The target is a Mut7-C RNAse domain-containing protein from Ignavibacteria.

Target sequence: MKFAVDVMLGRVAKWLRMIGYDASYDRGITPDKLAEQANQEGRIVLTRNHEWPPPVAPQQVYVLTAHRYWEQLRQVVEHFQLDWKTNAFTRCTECNVPLNRVPLESVIERVPEKVRTLKTEFFECPQCKRVYWHGAHVANTLKRLEQWLGEQKEVSHSDFSG

Starting binder, a nanobody numbered sequentially along its chain: QVQLQESGGGLVQAGGSLRLSCAASGSTSGIHIMGWYRQAPGKEREFVATIARNGTTYYADSVKGRFTISRDNAKNTVYLQMNSLKPEDTAVYYCAVETFDGDDDGDNFDYWGQGTQVTVSS

Every structure here, and every gain, loss or tie in binding, is computed rather than measured.

Binder residue A52, in CDR2, packs against the target's V7 and M8. What happens to predicted affinity when A52M is introduced? It falls sharply, and the model cannot place the binder with confidence. Alanine's methyl group probably fills the available space, leaving no room for methionine.

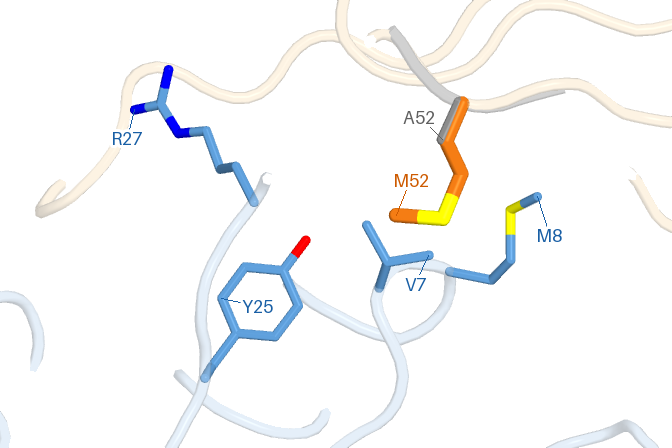
A52M is overlaid on the earlier pose near target V7, M8, Y25 and R27, with the old side chain gray, the new one orange and target residues blue. These views use one predicted model apiece and draw its polar contacts as dashes; the text counts only contacts that most of the models share.

In CDR3, D110 forms a salt bridge with the target's R11. Would the D110Y variant be expected to bind less well than the working design, still the starting sequence? Yes, far less well. No reliable pose emerges. Tyrosine gives up the negative charge that suits arginine, and its ring may also be hard to accommodate.

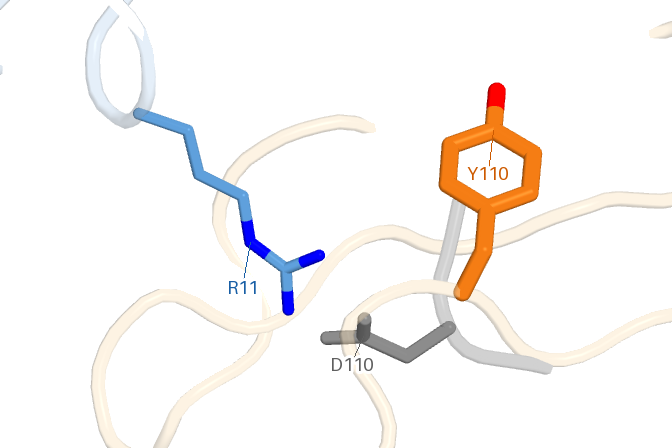
D110Y is overlaid on the earlier pose beside target R11.

N54, in CDR2, rests against target G28 and hydrogen bonds to the backbone of G28 and I29. What happens to modelled binding when the binder carries N54D? It deteriorates greatly, and the binder's position becomes uncertain. Aspartate has nearly the same shape but lacks the amide that donates hydrogen bonds, so it may be presenting a negative charge to backbone carbonyls.

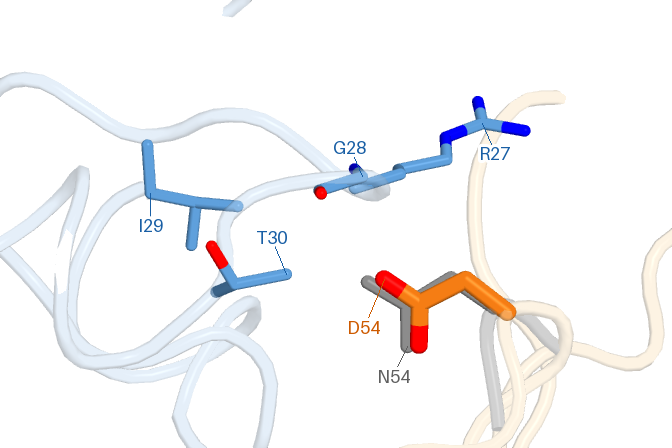
N54D is overlaid on the earlier pose near target R27, G28, I29 and T30.

Within CDR3, F100 lies against the target's G10, K14, Y25 and R27, while N108 touches R68 and Y69 and hydrogen bonds to the backbone of H67 and Y69. True or false: F100W/N108D changes predicted binding very little. False; it improves, and this variant becomes the working design.

W100 packs only on target R27, which the binder's H32 no longer rests against. D108 forms a salt bridge with target R68, packs on R68 and W70, and hydrogen bonds through its backbone to R11. Binder D104 also pairs with target K14. Better charge matching is a plausible reason, though neither substitution can take the credit alone.

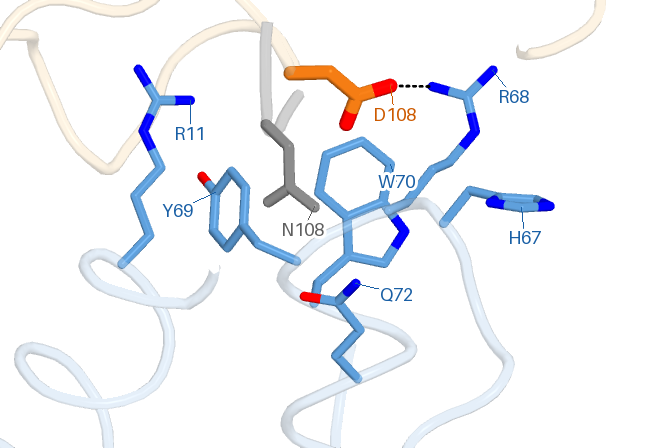
N108D is shown with target R11, H67, R68, Y69, W70 and Q72.

R53 in CDR2 and T99 in CDR3 make no steady contact, whereas D105 in CDR3 forms a salt bridge with target R144. True or false: with R53Y/T99A/D105T, the binder is predicted to bind less well than the working design. True, and by a wide margin.

The pose shifts, and the new side chains only graze the target: Y53 at R27, A99 at R11, and T105 at Y69 and R144. Binder residues H32 and D108 lose hydrogen bonds. Removing the acid opposite R144 may contribute, but the substitutions cannot be separated.

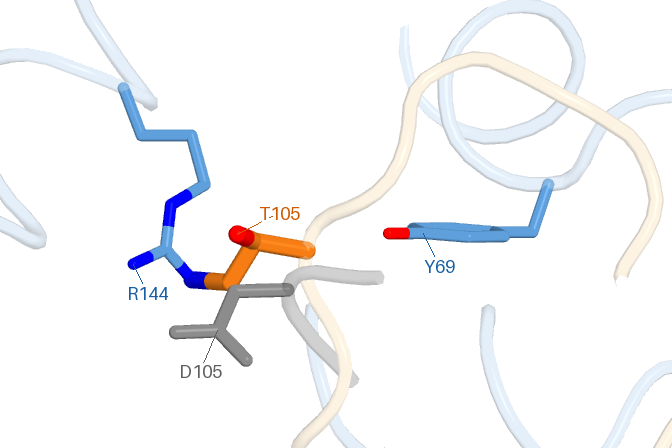
D105T is shown with target Y69 and R144.

H32, in CDR1, hydrogen bonds to target Y25 and the backbone of V7. In CDR2, R53 has no steady partner, and Y58 packs against and hydrogen bonds to target R48. What happens to computed affinity with H32E/R53Y/Y58E? It rises, and all three substitutions are carried forward.

E32 keeps the bond to target Y25 and forms a salt bridge with R27, Y53 packs on R27, and E58 pairs with R48. Binder W100 trades R27 for G10 amid other CDR3 adjustments. Adding acids and removing an arginine probably suits this positively charged surface. R53Y also appeared in the previous variant, so its own effect is unclear.

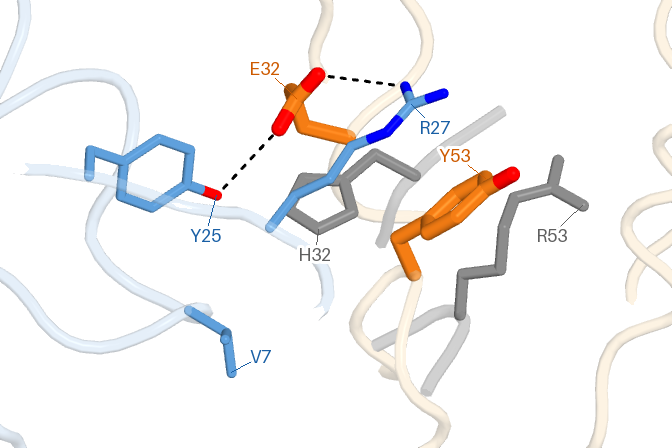
H32E and R53Y are shown with target V7, Y25 and R27.

Binder A52 sits against target V7 and M8, N54 touches V7 and G28 and bonds to the I29 backbone, and G106 in CDR3 brushes Y69 and W70. Would A52D/N54D/G106W be expected to bind less well than the working design? Yes, much less well, with no dependable pose. N54D was already damaging alone, and A52D probably compounds this by putting a charge against nonpolar side chains. The effect of G106W is unknown.

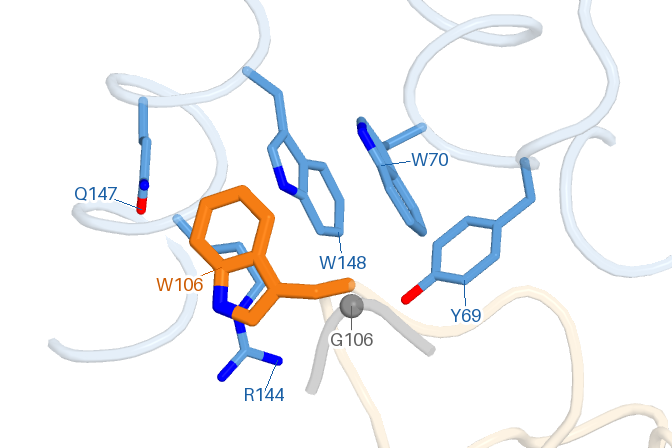
G106W is overlaid on the earlier pose near target Y69, W70, R144, Q147 and W148.

N54S shortens the binder side chain that touches target V7 and G28 and bonds to the I29 backbone. What happens to modelled binding? It deteriorates. S54 still meets V7 but loses the other contacts, and binder A52 comes away from target M8. Serine is probably too short to make asparagine's hydrogen bond.

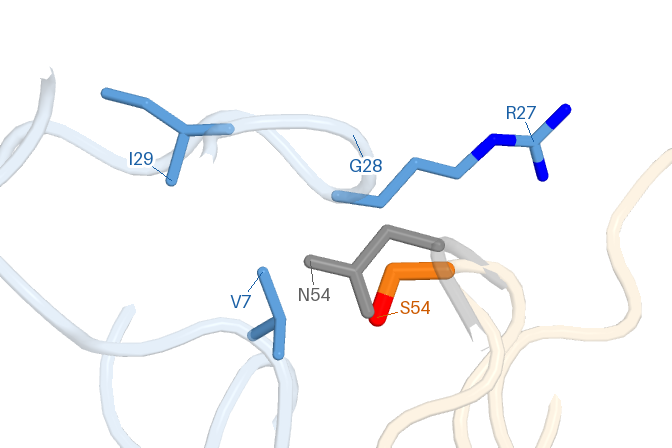
N54S is shown with target V7, R27, G28 and I29.

I31, in CDR1, hydrogen bonds through its backbone to target R27. True or false: I31V changes predicted binding very little. True, and the working design keeps I31. V31 only skims R27, while binder D104 gains contacts with target R11, K14 and W15. The original bond did not involve the side chain, which may explain why trimming it matters little.

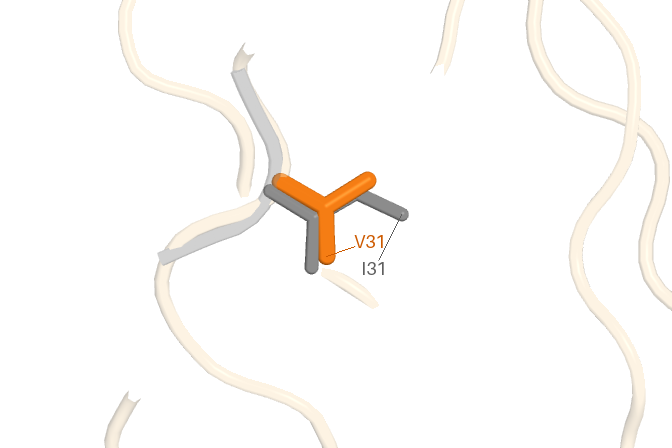
I31V is shown with no target residue close enough to be drawn.

Binder N54 bonds to the target's I29 backbone, while in CDR3, D101 lies near the like-charged target E94 and G102 grazes R11. True or false: with N54H/D101Y/G102Y, the binder is expected to bind less well than the working design. True, far less well, and it cannot be positioned reliably. Any relief of charge repulsion is apparently outweighed, perhaps by the lost asparagine or the bulk of three new rings.

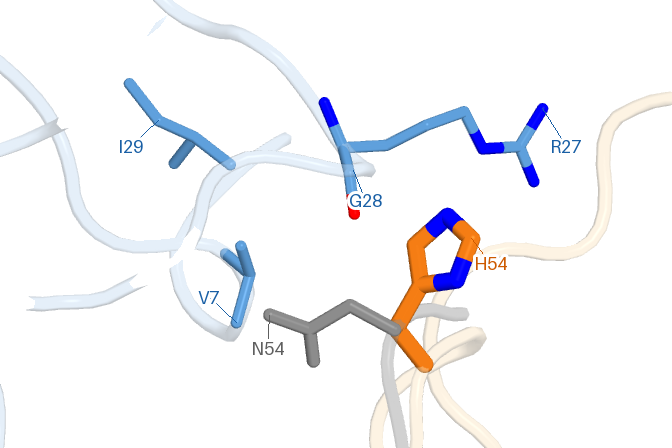
N54H is shown with target V7, R27, G28 and I29.

In CDR2, T56 packs on target V7, as does N54 alongside its bond to I29. What happens to predicted affinity when N54S/T56I is introduced? It falls. I56 reaches target P31 as well as V7, but S54 only rests on G28. As with N54S alone, the hydrogen bond is missing, and the added nonpolar contact does not appear to make up for it.

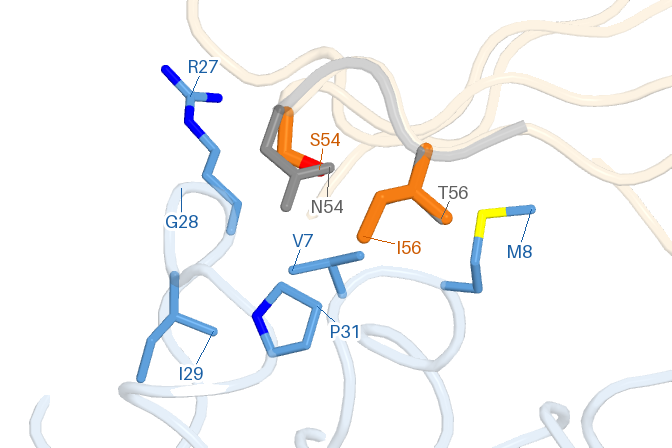
N54S and T56I are shown with target V7, M8, R27, G28, I29 and P31.

In CDR3, G102 lightly touches target R11, D104 packs on W15 and bonds through its backbone to R144, and D110 pairs with R11. Would G102Q/D104S/D110G be expected to bind less well than the working design? Yes, less well. Q102 packs on target K14, but S104 and G110 have no steady contacts, and binder E32 stops packing on R27. Losing two acids beside a basic surface probably costs more than glutamine adds.

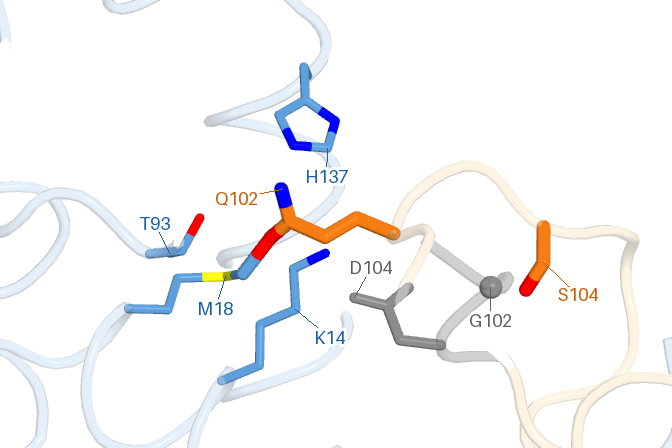
D104S and G102Q are shown with target K14, M18, T93 and H137, the old binder laid onto the new pose.

N54V/T56V replaces two polar binder residues that touch target V7, one of which also bonds to I29. What happens to modelled binding? It deteriorates severely. Both valines pack on V7, but the G28 contact and I29 bond disappear. Binder D101 gains a salt bridge with target K14, while E32 loses its packing on R27. Nonpolar contact again seems a poor exchange for asparagine's amide.

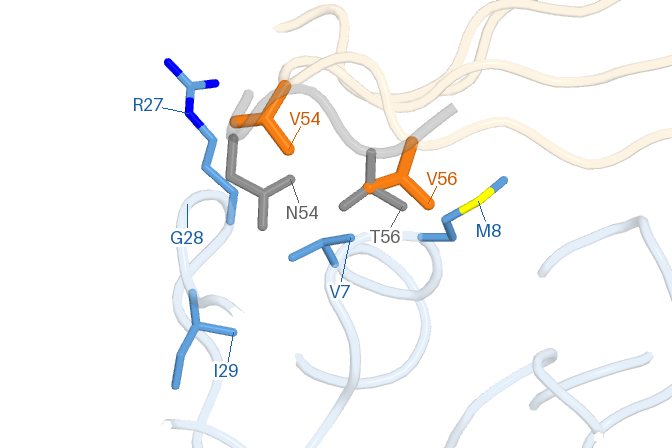
N54V and T56V are shown with target V7, M8, R27, G28 and I29.

Binder T56 rests on target V7, and D110 pairs with R11. True or false: T56S/D110L changes computed binding very little. False; it drops steeply. S56 only brushes target V7, M8 and N49, and L110 is similarly loose against R11 and R68. Binder A52 and D108 lose packing, and new contacts from D101, G106 and F109 do not compensate. The missing salt bridge is a likely contributor, as with D110Y.

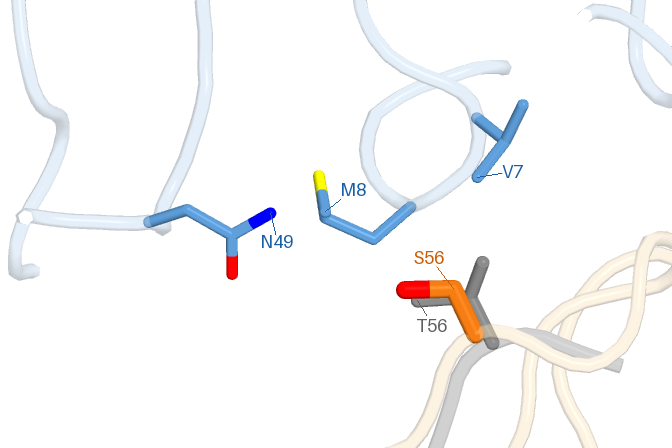
T56S is shown with target V7, M8 and N49.

N54Q/D110W alters the binder's links to both the I29 backbone and R11 of the target. True or false: this variant is predicted to bind less well than the working design. True, by a large margin, and no trustworthy pose is found. Glutamine keeps the amide but may be too long, while tryptophan brings bulk without charge. Either could be responsible.

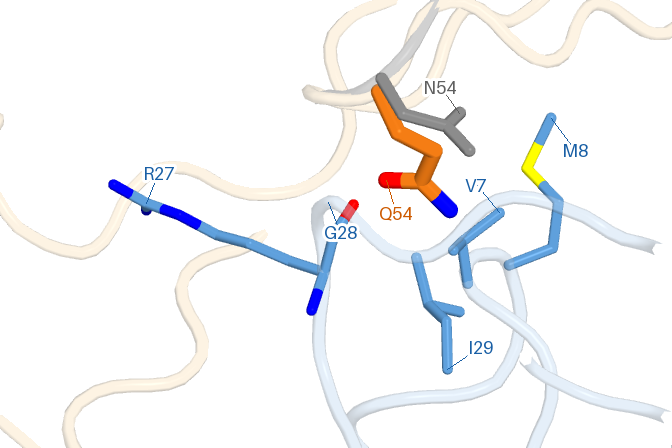
N54Q is overlaid on the earlier pose near target V7, M8, R27, G28 and I29.

E98, in CDR3, packs against target R11 without forming a salt bridge. What happens to predicted affinity with E98R? It rises, and the substitution joins the working design.

R98 also packs on R11. Binder D104 gains a salt bridge with target R11 and a hydrogen bond to W15, and E32 now packs on Y25. However, the salt bridges from E32 to target R27 and from D108 to target R68 lapse, as does the contact of T56 with V7. The contacts do not clearly explain the gain, though arginine might help organize the acidic CDR3 loop.

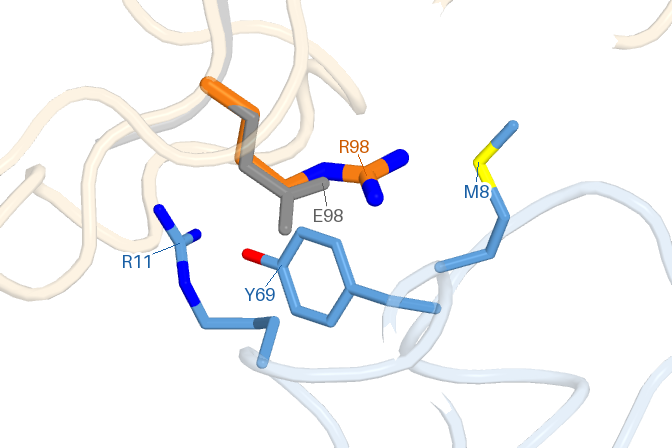
E98R is shown with target M8, R11 and Y69.

Binder D108 packs on target R68 and W70 and hydrogen bonds to the Y69 backbone. Would D108P be expected to bind less well than the working design? Yes, less well. P108 makes no steady contact. Binder E32 loses contacts with target Y25 and R27, and W100 leaves R17, although D104 pairs with K14. Proline cannot supply the side-chain hydrogen bond and may also bend the loop.

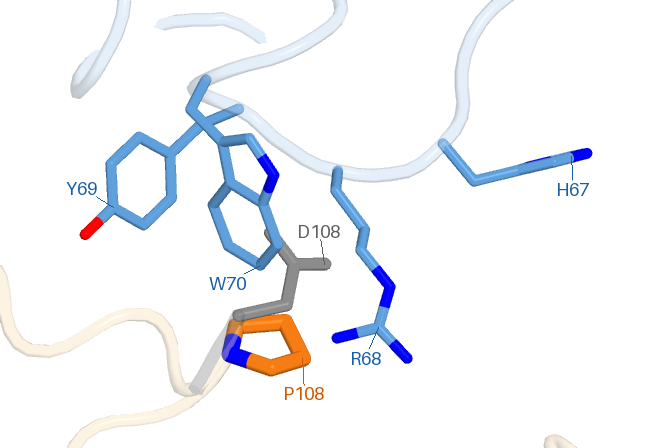
D108P is shown with target H67, R68, Y69 and W70.

S29, in CDR1, bonds through its backbone to target R27, A52 sits against V7 and M8, and G102 grazes R11 and K14. What happens to modelled binding when the binder carries S29Y/A52W/G102W? It deteriorates greatly, leaving the pose unresolved. Given the result for A52M, crowding at position 52 is a reasonable suspect, though the other rings may contribute.

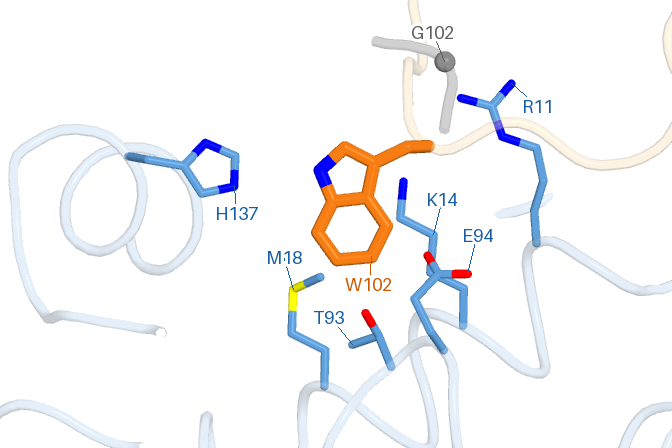
G102W is shown with target R11, K14, M18, T93, E94 and H137.

The best design overall carries H32E/R53Y/Y58E/E98R/F100W/N108D. It is predicted to bind far better than the starting nanobody, with a confidently modelled interface.

Final sequence: QVQLQESGGGLVQAGGSLRLSCAASGSTSGIEIMGWYRQAPGKEREFVATIAYNGTTEYADSVKGRFTISRDNAKNTVYLQMNSLKPEDTAVYYCAVRTWDGDDDGDDFDYWGQGTQVTVSS

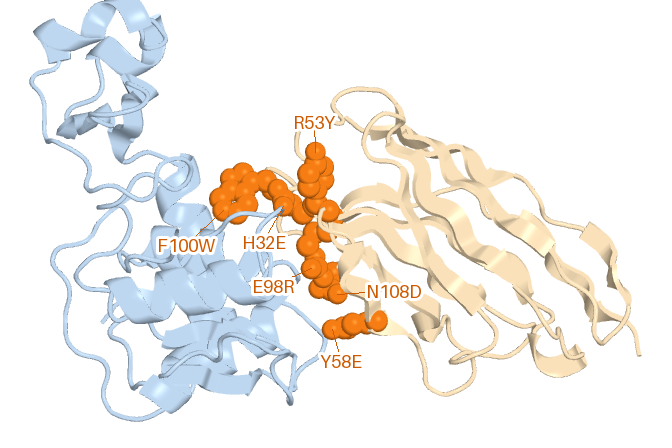
The whole final complex is shown with the target pale blue, the binder pale orange and the side chains that differ from the start as orange spheres.

Against this target, the predictions favor a close fit in CDR2: a small, nonpolar A52 against the target's V7 and M8, and N54 bonding to the I29 backbone. They also favor well-placed acids, with binder D104 and D110 pairing with target R11, E58 pairing with R48, and D108 lying against R68 and bonding to the Y69 backbone. Binder E32 and Y53 meet target R27, and W100 spreads across G10, K14, R17 and Y25, although these residues arrived in combinations and their separate worth is unknown. R98 packs on target R11 despite the like charge, so charge matching alone is not a sufficient guide.

The predictions argue against bulk or charge at binder position 52, proline at 108, and replacing N54 or D110, since every variant that changed either fared worse. Combinations that put a large ring in place of CDR3 glycine 102 or 106 also fared badly, though always alongside other suspect substitutions.